The starting design is an antibody Fv that sits across the strands and neighbouring loops of the WGR domain of soybean (Glycine max) protein ADP-ribosyltransferase PARP3.

Target: GGKIFERDGILYNCAFSVCDQGRGLNDYCVMQLIVVPENRLHLYFKKGRVGDDPNAEERLEEWDNVDGALKEFVRLFEEITGNEFEPWEREKKFQKKPLKF

Starting design: VH: QVQLVQSGAEVKKPGASVKVSCKASGYTFTYNSMHWVRQAPGQGLEWMGRINPKSGETKYAPRLQDRVTMTRDTSTSTVYMELSSLRSEDTAVYYCAREYWDYIDYWGQGTTVTVSS VL: DVVMTQSPLSLPVTLGQPASISCKSSQSLLSDNGDTVLNWFQQRPGQSPRRLIYEASKRASGVPDRFSGSGSGTDFTLKISRVEAEDVGVYYCMQNLQSPYTFGQGTRLEIK

Here is the predicted structure of the unmutated complex.
Amino acid sequence: GGKIFERDGILYNCAFSVCDQGRGLNDYCVMQLIVVPENRLHLYFKKGRVGDDPNAEERLEEWDNVDGALKEFVRLFEEITGNEFEPWEREKKFQKKPLKF
Amino acid sequence: QVQLVQSGAEVKKPGASVKVSCKASGYTFTYNSMHWVRQAPGQGLEWMGRINPKSGETKYAPRLQDRVTMTRDTSTSTVYMELSSLRSEDTAVYYCAREYWDYIDYWGQGTTVTVSS
Amino acid sequence: DVVMTQSPLSLPVTLGQPASISCKSSQSLLSDNGDTVLNWFQQRPGQSPRRLIYEASKRASGVPDRFSGSGSGTDFTLKISRVEAEDVGVYYCMQNLQSPYTFGQGTRLEIK
Repeated sequence: GGKIFERDGILYNCAFSVCDQGRGLNDYCVMQLIVVPENRLHLYFKKGRVGDDPNAEERLEEWDNVDGALKEFVRLFEEITGNEFEPWEREKKFQKKPLKF
Repeated sequence: QVQLVQSGAEVKKPGASVKVSCKASGYTFTYNSMHWVRQAPGQGLEWMGRINPKSGETKYAPRLQDRVTMTRDTSTSTVYMELSSLRSEDTAVYYCAREYWDYIDYWGQGTTVTVSS
Repeated sequence: DVVMTQSPLSLPVTLGQPASISCKSSQSLLSDNGDTVLNWFQQRPGQSPRRLIYEASKRASGVPDRFSGSGSGTDFTLKISRVEAEDVGVYYCMQNLQSPYTFGQGTRLEIK
């Protein structure tokens, strides 16, 4: 369990999917920053194929520095989607990128 | 499969130091804190501290903070606990234990440290 | 420091009968995010401790369903619905809400 981290009106809880029957893609990705005791955060990341959960890539990583966790979350978001995180969340601007979520 | 394999038993004299190692495998070493817990013969469990293997940041039990040092080597996925100025009451089994989702889930096999004259 | 107090410290039980162990904390174990940060561990003779219960009531993987945890705030209970021979050992509660993390004194379960 755990509470999603929020700062400046931004919830750090993202879920993505892509479906492309022509290329055989039916994938998902979940990214979260989770509040844990003693001023720590967990960075949760899961990426997999729908219906193939045992083979999903999963990362649960403890951070003892909030700013470091935020930077890594943003870095992963941009790596996965090809979009900048803050415009996506604050302004809801998103460009679908080739081979990205 | 997560495994925590600790170094072998140690016999020390009062005033010496001991350094116990704990090698982790089966997960990404830098993602999760490692704890050290000790158990004197016939006694309960005492938390000694934790280390975040990514940052090296430590938190020690106040009773031990002047004598305990925890370190890690990310290239070998190994954490170390060093206890200095040993006394007979430091005779115990020393365990490393991994934290996952804020809870301790896996324990090493334990390392017996005996402090005797 | 958060003081964890277990009772009883010794618990002889007839095989097949239920067992109940109490753990009380000196302060609430409810975290800011609504989780109750209370764990139970089992230590069989000659072995390392193993996780039984986390978040006061959630069974760890591989733990038989005869084990259950309950409680909130400062009062917690571990129950074994039907004690088996393999359940002999010492049971510890532990809080990891704040450092230093602290354990109860342990409850030794024996078959009488």

Numbering is sequential along each chain, and binder residues are marked heavy or light. In CDR-H3, heavy Trp101 lies on target Ile34, Tyr44 and Leu60, while heavy Glu99 and Asp102 pair with target Arg40. CDR-H1 and CDR-H2 follow the target from Arg59 to Asp64, and the light chain reaches the target's N-terminus and Glu38.

All structures and outcomes here are computed, not measured. Each trial makes its swaps on the best design so far, the baseline.

Problem: Heavy Trp101Gln replaces the ring resting on target Ile34, Tyr44 and Leu60. Would this variant be predicted to bind better or worse than the baseline?

Solution: Worse, so the baseline stays. Glutamine keeps only target Leu60, and CDR-H1 loses its hold on that residue. A smaller, polar side chain probably covers this greasy patch poorly.

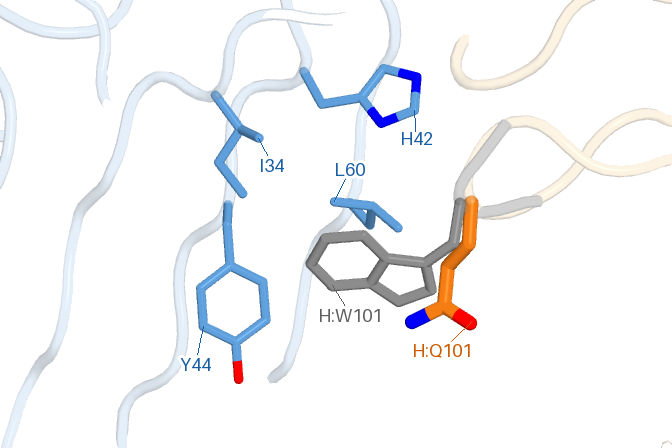
Heavy Trp101Gln, with the old side chain gray, the new one orange, and target Ile34, His42, Tyr44 and Leu60 blue. These views use one predicted model apiece and draw its polar contacts as dashes; a bond that most other predictions lack is treated as absent in the text.

Problem: Light Leu97, in CDR-L3, only grazes target Pro37 and Glu38. Can you tell whether light Leu97Thr improves affinity?

Solution: Yes, predicted affinity improves slightly, and this becomes the baseline. Threonine just brushes target Pro37, so the contacts don't explain the gain.

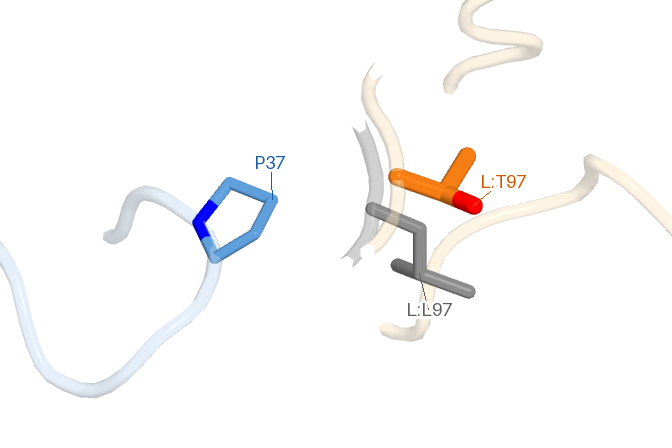
Light Leu97Thr beside target Pro37.

Problem: Heavy Glu99Val and Tyr100Trp alter CDR-H3, where the glutamate pairs with target Arg40 near target Glu62 and the tyrosine leans on target Leu60. Might this variant bind more poorly?

Solution: Yes, poorer binding is expected. Tryptophan still meets target Leu60, but valine cannot form the salt bridge. That loss is a plausible cause, though neither swap is tested alone.

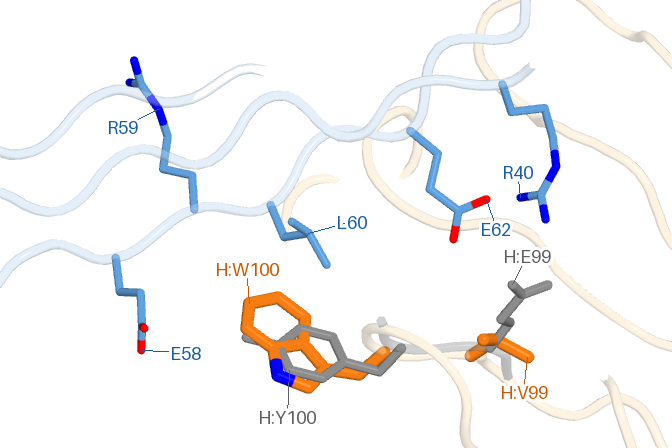
Heavy Glu99Val and Tyr100Trp with target Arg40, Glu58, Arg59, Leu60 and Glu62.

Problem: In CDR-H2, heavy Lys54 pairs with target Glu61, lies against Trp63 and bonds to the Glu62 backbone. Heavy Glu99 bridges to target Arg40. What consequence do heavy Lys54His and Glu99Leu have for binding?

Solution: Predicted binding becomes weaker. Histidine retains only target Trp63, and leucine hardly reaches target Glu62. Giving up charge pairing at both sites probably costs more than the neutral replacements return.

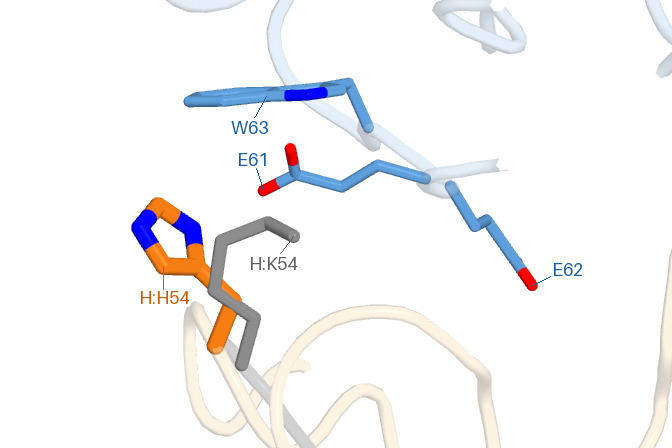
Heavy Lys54His near target Glu61, Glu62 and Trp63.

Problem: Heavy Lys54His now comes with heavy Trp101Ile. The lysine holds target Glu61 through Trp63, and the tryptophan covers target Ile34, His42, Tyr44 and Leu60. Does the pair favour binding or disfavour it?

Solution: It strongly disfavours predicted binding. The binder cannot be placed reliably, so there are no new contacts to trust. Disturbing separate anchors at once may leave too little to position it.

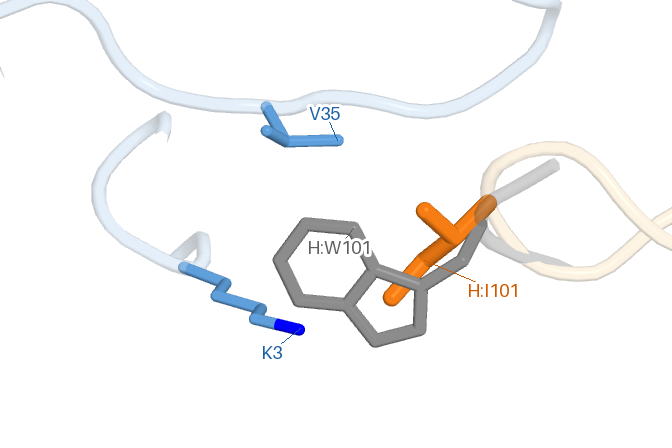
Heavy Trp101Ile with target Lys3 and Val35, the old binder overlaid on the new pose.

Problem: Heavy Glu57Tyr replaces a CDR-H2 acid pressed against target Asp64. Heavy Asp102Gly removes a CDR-H3 side chain that, in this baseline, only skims target Val36, Pro37 and His42. Would the variant bind better or worse?

Solution: Better, in the prediction, and both swaps carry forward. Tyrosine rests on target Asp64, which now also pairs with heavy Arg50. Glycine makes little contact, but neighbouring heavy Tyr103 settles onto target Pro37. Less charge repulsion or a closer-fitting loop could each contribute.

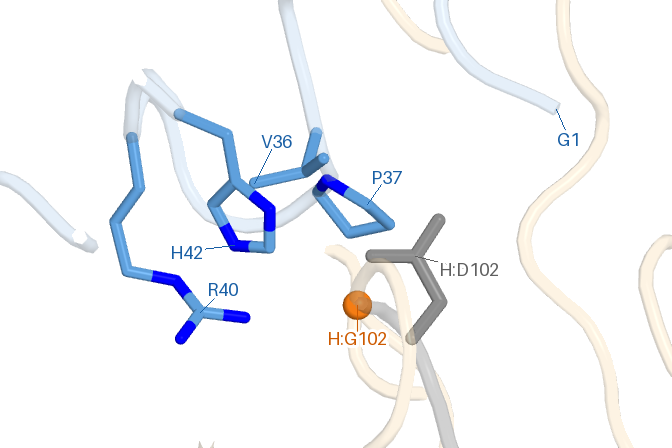
Heavy Asp102Gly among target Gly1, Val36, Pro37, Arg40 and His42.

Problem: Heavy Glu99 sits between an attractive charge, target Arg40, and a repulsive one, target Glu62. Could you say whether heavy Glu99Asp improves affinity?

Solution: Yes, computed affinity rises slightly, and the swap joins the baseline. Aspartate keeps both the salt bridge and the acidic neighbour. The shorter acid may fit better, but the contacts show no clear reason.

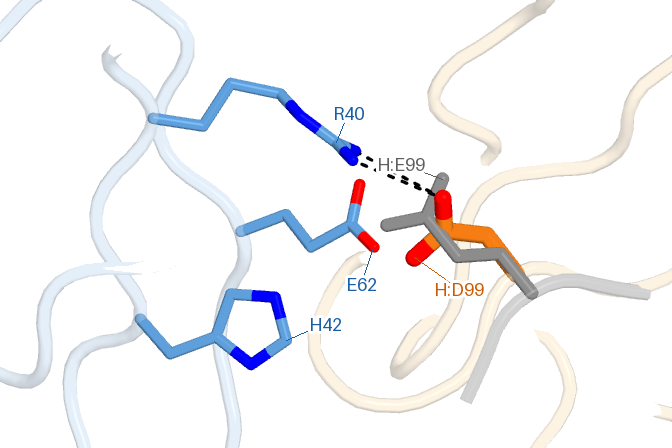
Heavy Glu99Asp with target Arg40, His42 and Glu62.

Problem: Heavy Arg50Asn and Lys54Glu change CDR-H2. The arginine bridges target Glu38 and Asp64 near Arg40, and the lysine pairs with target Glu61 near Arg59. Might we expect poorer binding?

Solution: Yes, far poorer binding is expected, and no dependable pose emerges. The likely trouble is that a loop facing acidic residues loses positive charge and gains an acid of its own.

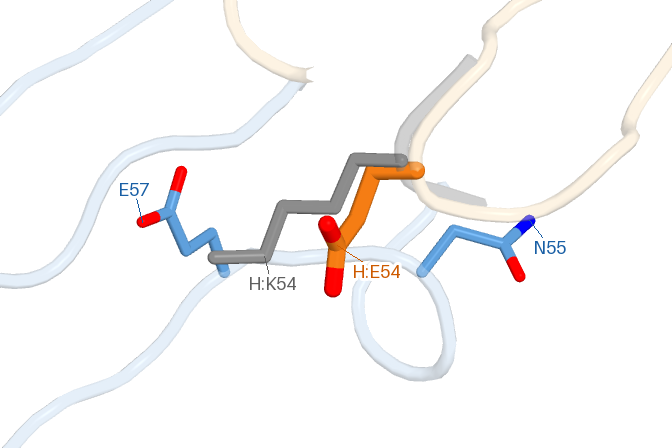
Heavy Lys54Glu with target Asn55 and Glu57, the old binder overlaid on the new pose.

Problem: In CDR-L3, light Asn96 brushes target Pro37 and Glu38, and light Ser99 now only grazes that glutamate. What do light Asn96Ile and Ser99Lys do to binding?

Solution: Modelled binding becomes much weaker. Isoleucine sits on target Pro37 and lysine forms a salt bridge with target Glu38, so the local contacts don't explain the drop. Heavy Lys59 does lose its own bridge to target Glu38, suggesting that the new lysine displaces an existing partner.

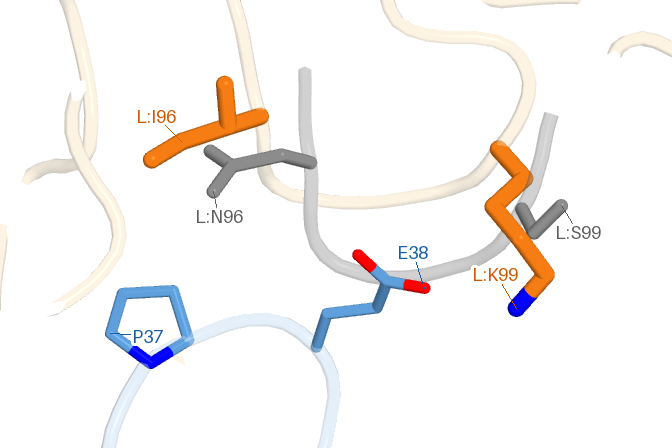
Light Asn96Ile and Ser99Lys beside target Pro37 and Glu38.

Problem: Heavy Trp101Pro replaces the ring covering target Ile34, His42 and Leu60, while light Thr97Leu changes a residue at the fringe of target Glu38. Is binding favoured or disfavoured?

Solution: Heavily disfavoured, by prediction. Proline reaches only target Leu60, and leucine skims target Pro37 and Glu38. Lost hydrophobic cover is a likely cause, and proline may also constrain CDR-H3, though the trial doesn't separate the swaps.

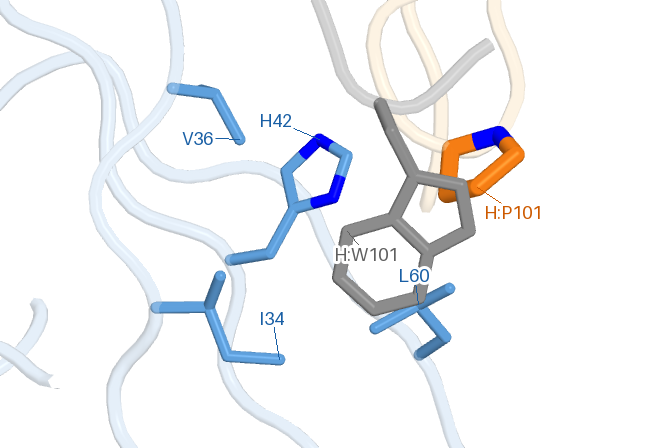
Heavy Trp101Pro facing target Ile34, Val36, His42 and Leu60.

Problem: Heavy Asn32Gln lengthens a CDR-H1 residue that scarcely meets target Glu62, and heavy Tyr57Glu replaces the ring on target Asp64. Would this variant bind better or worse than the baseline?

Solution: Neither; predicted binding is about the same, and the baseline stays. Glutamine grazes target His42 and Leu60, while glutamate again puts its charge near target Asp64. This hints that heavy Tyr57 is dispensable, unless the glutamine masks its loss.

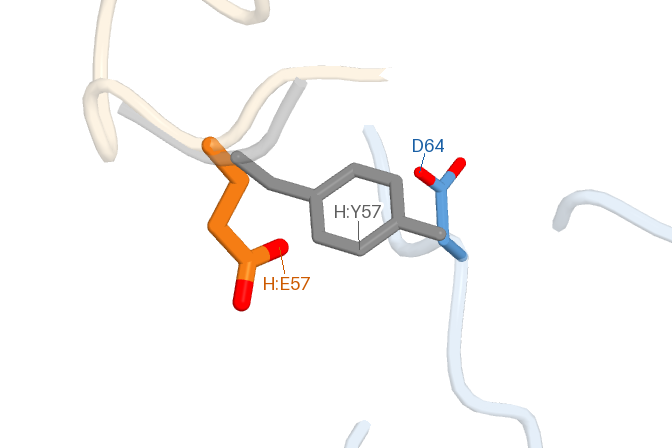
Heavy Tyr57Glu next to target Asp64.

Problem: Heavy Trp101 spans target Ile34, His42 and Leu60. Can you tell whether heavy Trp101Ile, on its own, improves affinity?

Solution: No, predicted affinity drops. Isoleucine touches target His42 and Leu60 but misses Ile34. Being hydrophobic is apparently not enough, and the patch seems to need the breadth of the indole ring.

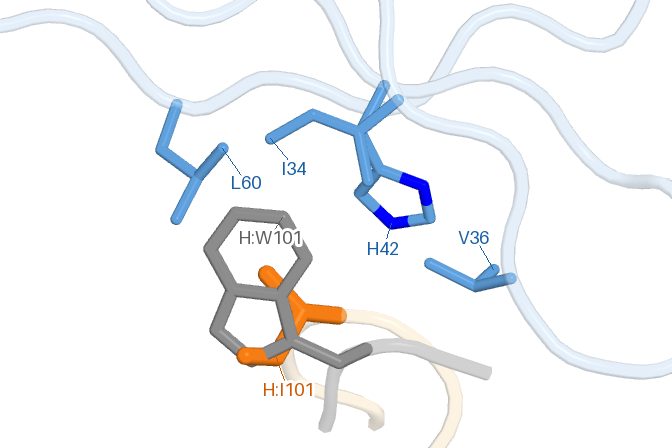
Heavy Trp101Ile facing target Ile34, Val36, His42 and Leu60.

Problem: Heavy Asn52, in CDR-H2, hydrogen-bonds to the backbone of target Glu62. Might the heavy Asn52His variant be expected to bind more poorly?

Solution: Probably, though the prediction leaves some doubt, and the swap is set aside. Histidine keeps the bond and adds packing against target Glu62, but heavy Arg50 loses its bridge to target Asp64. The ring may crowd its neighbours.

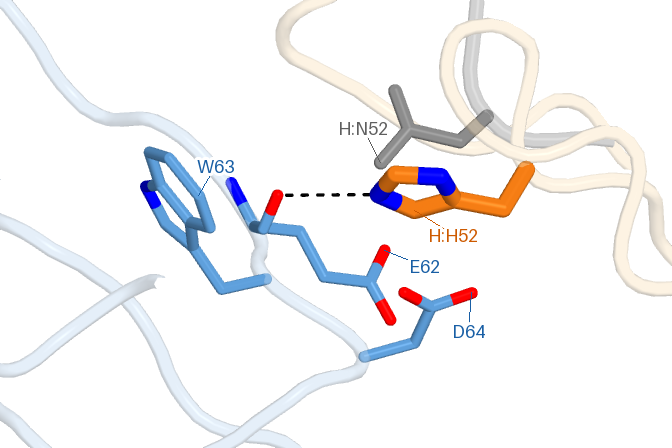
Heavy Asn52His along target Glu62, Trp63 and Asp64.

Problem: In CDR-L1, light Ser31 has no lasting contact with the target, while light Asp35 pairs with target Lys3. What consequence do light Ser31Ala and Asp35Leu have?

Solution: Computed binding weakens. Alanine stays clear of the target, and leucine lies against target Val35, Val36 and Pro37. The new packing seemingly fails to repay the lost salt bridge, although the alanine could also affect the loop.

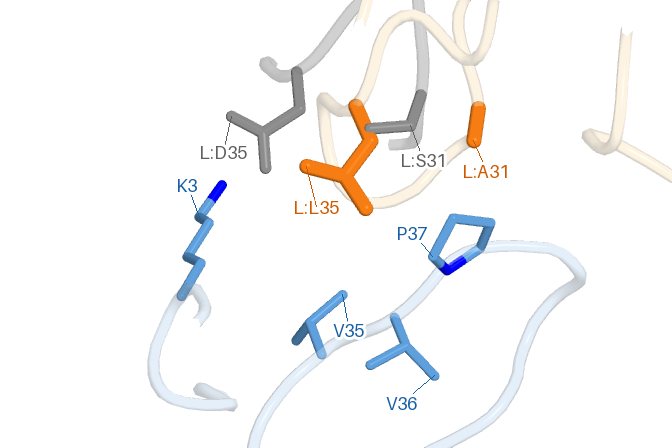
Light Ser31Ala and Asp35Leu with target Lys3, Val35, Val36 and Pro37.

Problem: Heavy Tyr103Asn replaces the CDR-H3 ring on target Pro37, and light Asp35Phe replaces the partner of target Lys3. Do these swaps favour binding or disfavour it?

Solution: They sharply disfavour it in the model. Asparagine makes no consistent contact, and phenylalanine lies on target Gly1 and Gly2. Those glycines probably offer little in exchange for a salt bridge and a ring against proline.

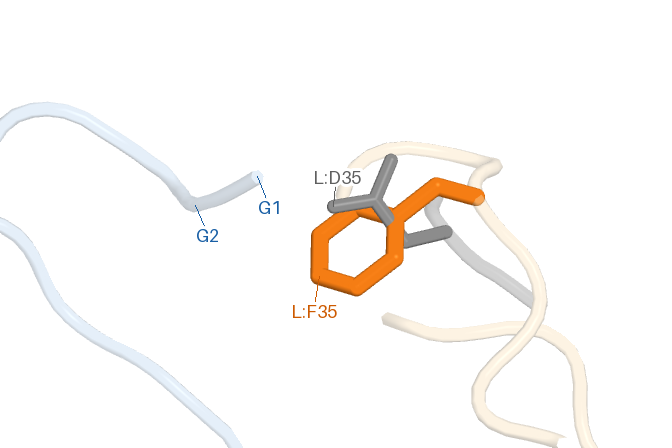
Light Asp35Phe with target Gly1 and Gly2, the old binder overlaid on the new pose.

Problem: Heavy Trp101Ile is paired with light Thr97His. The tryptophan covers target Ile34, His42 and Leu60, and the threonine just reaches target Glu38. Would binding be better or worse?

Solution: Worse than the baseline, by prediction. Isoleucine holds only target Leu60, and histidine remains marginal at target Glu38. It apparently does not make up for the missing tryptophan.

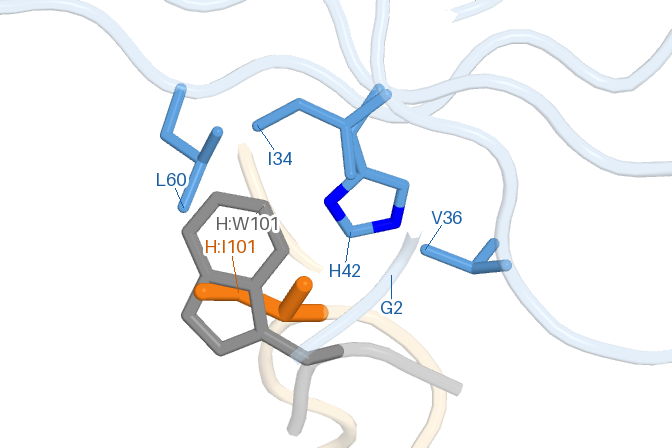
Heavy Trp101Ile among target Gly2, Ile34, Val36, His42 and Leu60.

Problem: Heavy Lys54 pairs with target Glu61 but lies near the positive target Arg59, and light Thr97 brushes target Glu38. Could you say whether heavy Lys54Arg with light Thr97Leu improves affinity?

Solution: Yes, predicted affinity improves, and both swaps enter the baseline. Arginine lies along target Glu61 and Trp63 and bonds to the Glu62 backbone, while leucine makes a backbone-to-backbone hydrogen bond with target Glu38. Heavy Arg50 also gains a bridge to target Glu62, and heavy Asn52 a bond to target Asp64. Arginine's long, flat-ended side chain may suit this strand, but either swap could contribute.

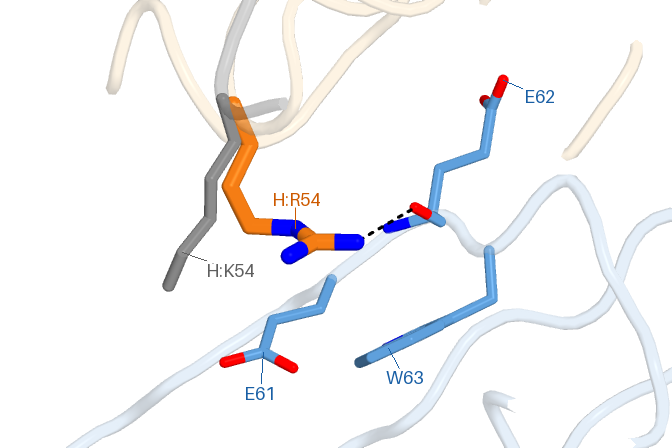
Heavy Lys54Arg along target Glu61, Glu62 and Trp63.

Problem: Light Leu97 bonds through its backbone to target Glu38, which light Ser99 only grazes. Might light Leu97Arg with Ser99Asn bind more poorly?

Solution: No, similar binding is expected, and the baseline stays. Both new residues merely skim target Glu38, and light Asp35 loses its bridge to target Lys3 at no clear cost. These CDR-L3 side chains probably bear little of the load.

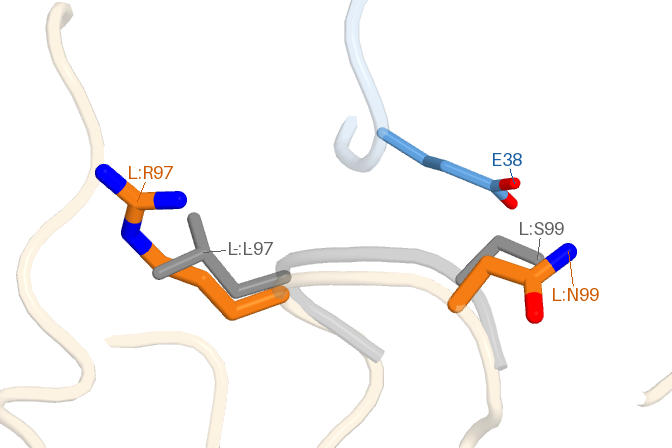
Light Leu97Arg and Ser99Asn around target Glu38.

Problem: Heavy Tyr57 rests on target Asp64. What consequence does heavy Tyr57Arg have for binding?

Solution: Predicted binding becomes weaker. Arginine forms a salt bridge with target Asp64, but heavy Asn52 loses its bond to that residue, heavy Arg50 its bridge to target Glu62, and heavy Arg54 its packing on target Trp63. Another positive charge probably unsettles an already basic loop.

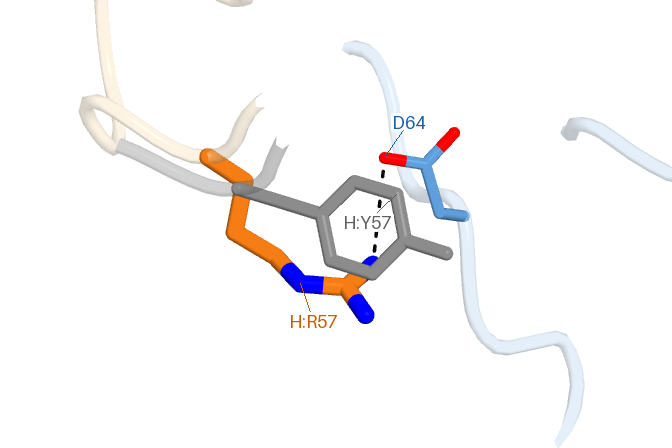
Heavy Tyr57Arg next to target Asp64.

The best design overall carries heavy Lys54Arg, Glu57Tyr, Glu99Asp and Asp102Gly, with the light chain back at its starting sequence. It is predicted to bind far better than the start, with moderate confidence in the modelled interface.

Final design: VH: QVQLVQSGAEVKKPGASVKVSCKASGYTFTYNSMHWVRQAPGQGLEWMGRINPRSGYTKYAPRLQDRVTMTRDTSTSTVYMELSSLRSEDTAVYYCARDYWGYIDYWGQGTTVTVSS VL: DVVMTQSPLSLPVTLGQPASISCKSSQSLLSDNGDTVLNWFQQRPGQSPRRLIYEASKRASGVPDRFSGSGSGTDFTLKISRVEAEDVGVYYCMQNLQSPYTFGQGTRLEIK

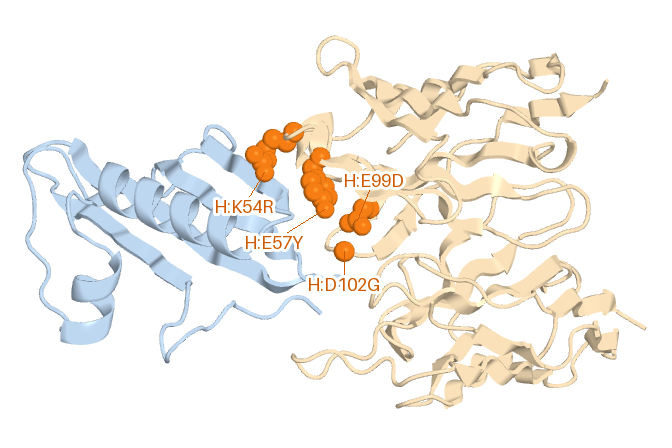
The final complex, with the target pale blue, the binder pale orange and the side chains that differ from the start as orange spheres.

So what does this target want? The predictions favour a broad aromatic ring at heavy 101, covering target Ile34, His42 and Leu60. Every variant that gives up this tryptophan fares worse. Nearby they favour an acid at heavy 99 for target Arg40, with aspartate slightly ahead of glutamate. The best design also has heavy Gly102, whose backbone bonds to target Arg40, and heavy Tyr103 on target Pro37, though neither position is tested alone.

Against the target's acidic residues, the predictions favour a positive CDR-H2 with carefully placed charges. Heavy Arg50 bridges target Glu38, Glu62 and Asp64, heavy Arg54 lies along target Glu61 and Trp63, and the compact heavy Asn52 supplies hydrogen bonds between them. At heavy 57, tyrosine does better than arginine. On the light side, designs keeping Asp35 opposite target Lys3 beat the paired swaps that make it hydrophobic, while light 97 accepts several side chains.

The predictions argue against shrinking the tryptophan, stripping charge from heavy 50, 54 or 99, and adding a positive residue beside a target acid that already has partners. A new salt bridge there can come at the expense of the contacts around it.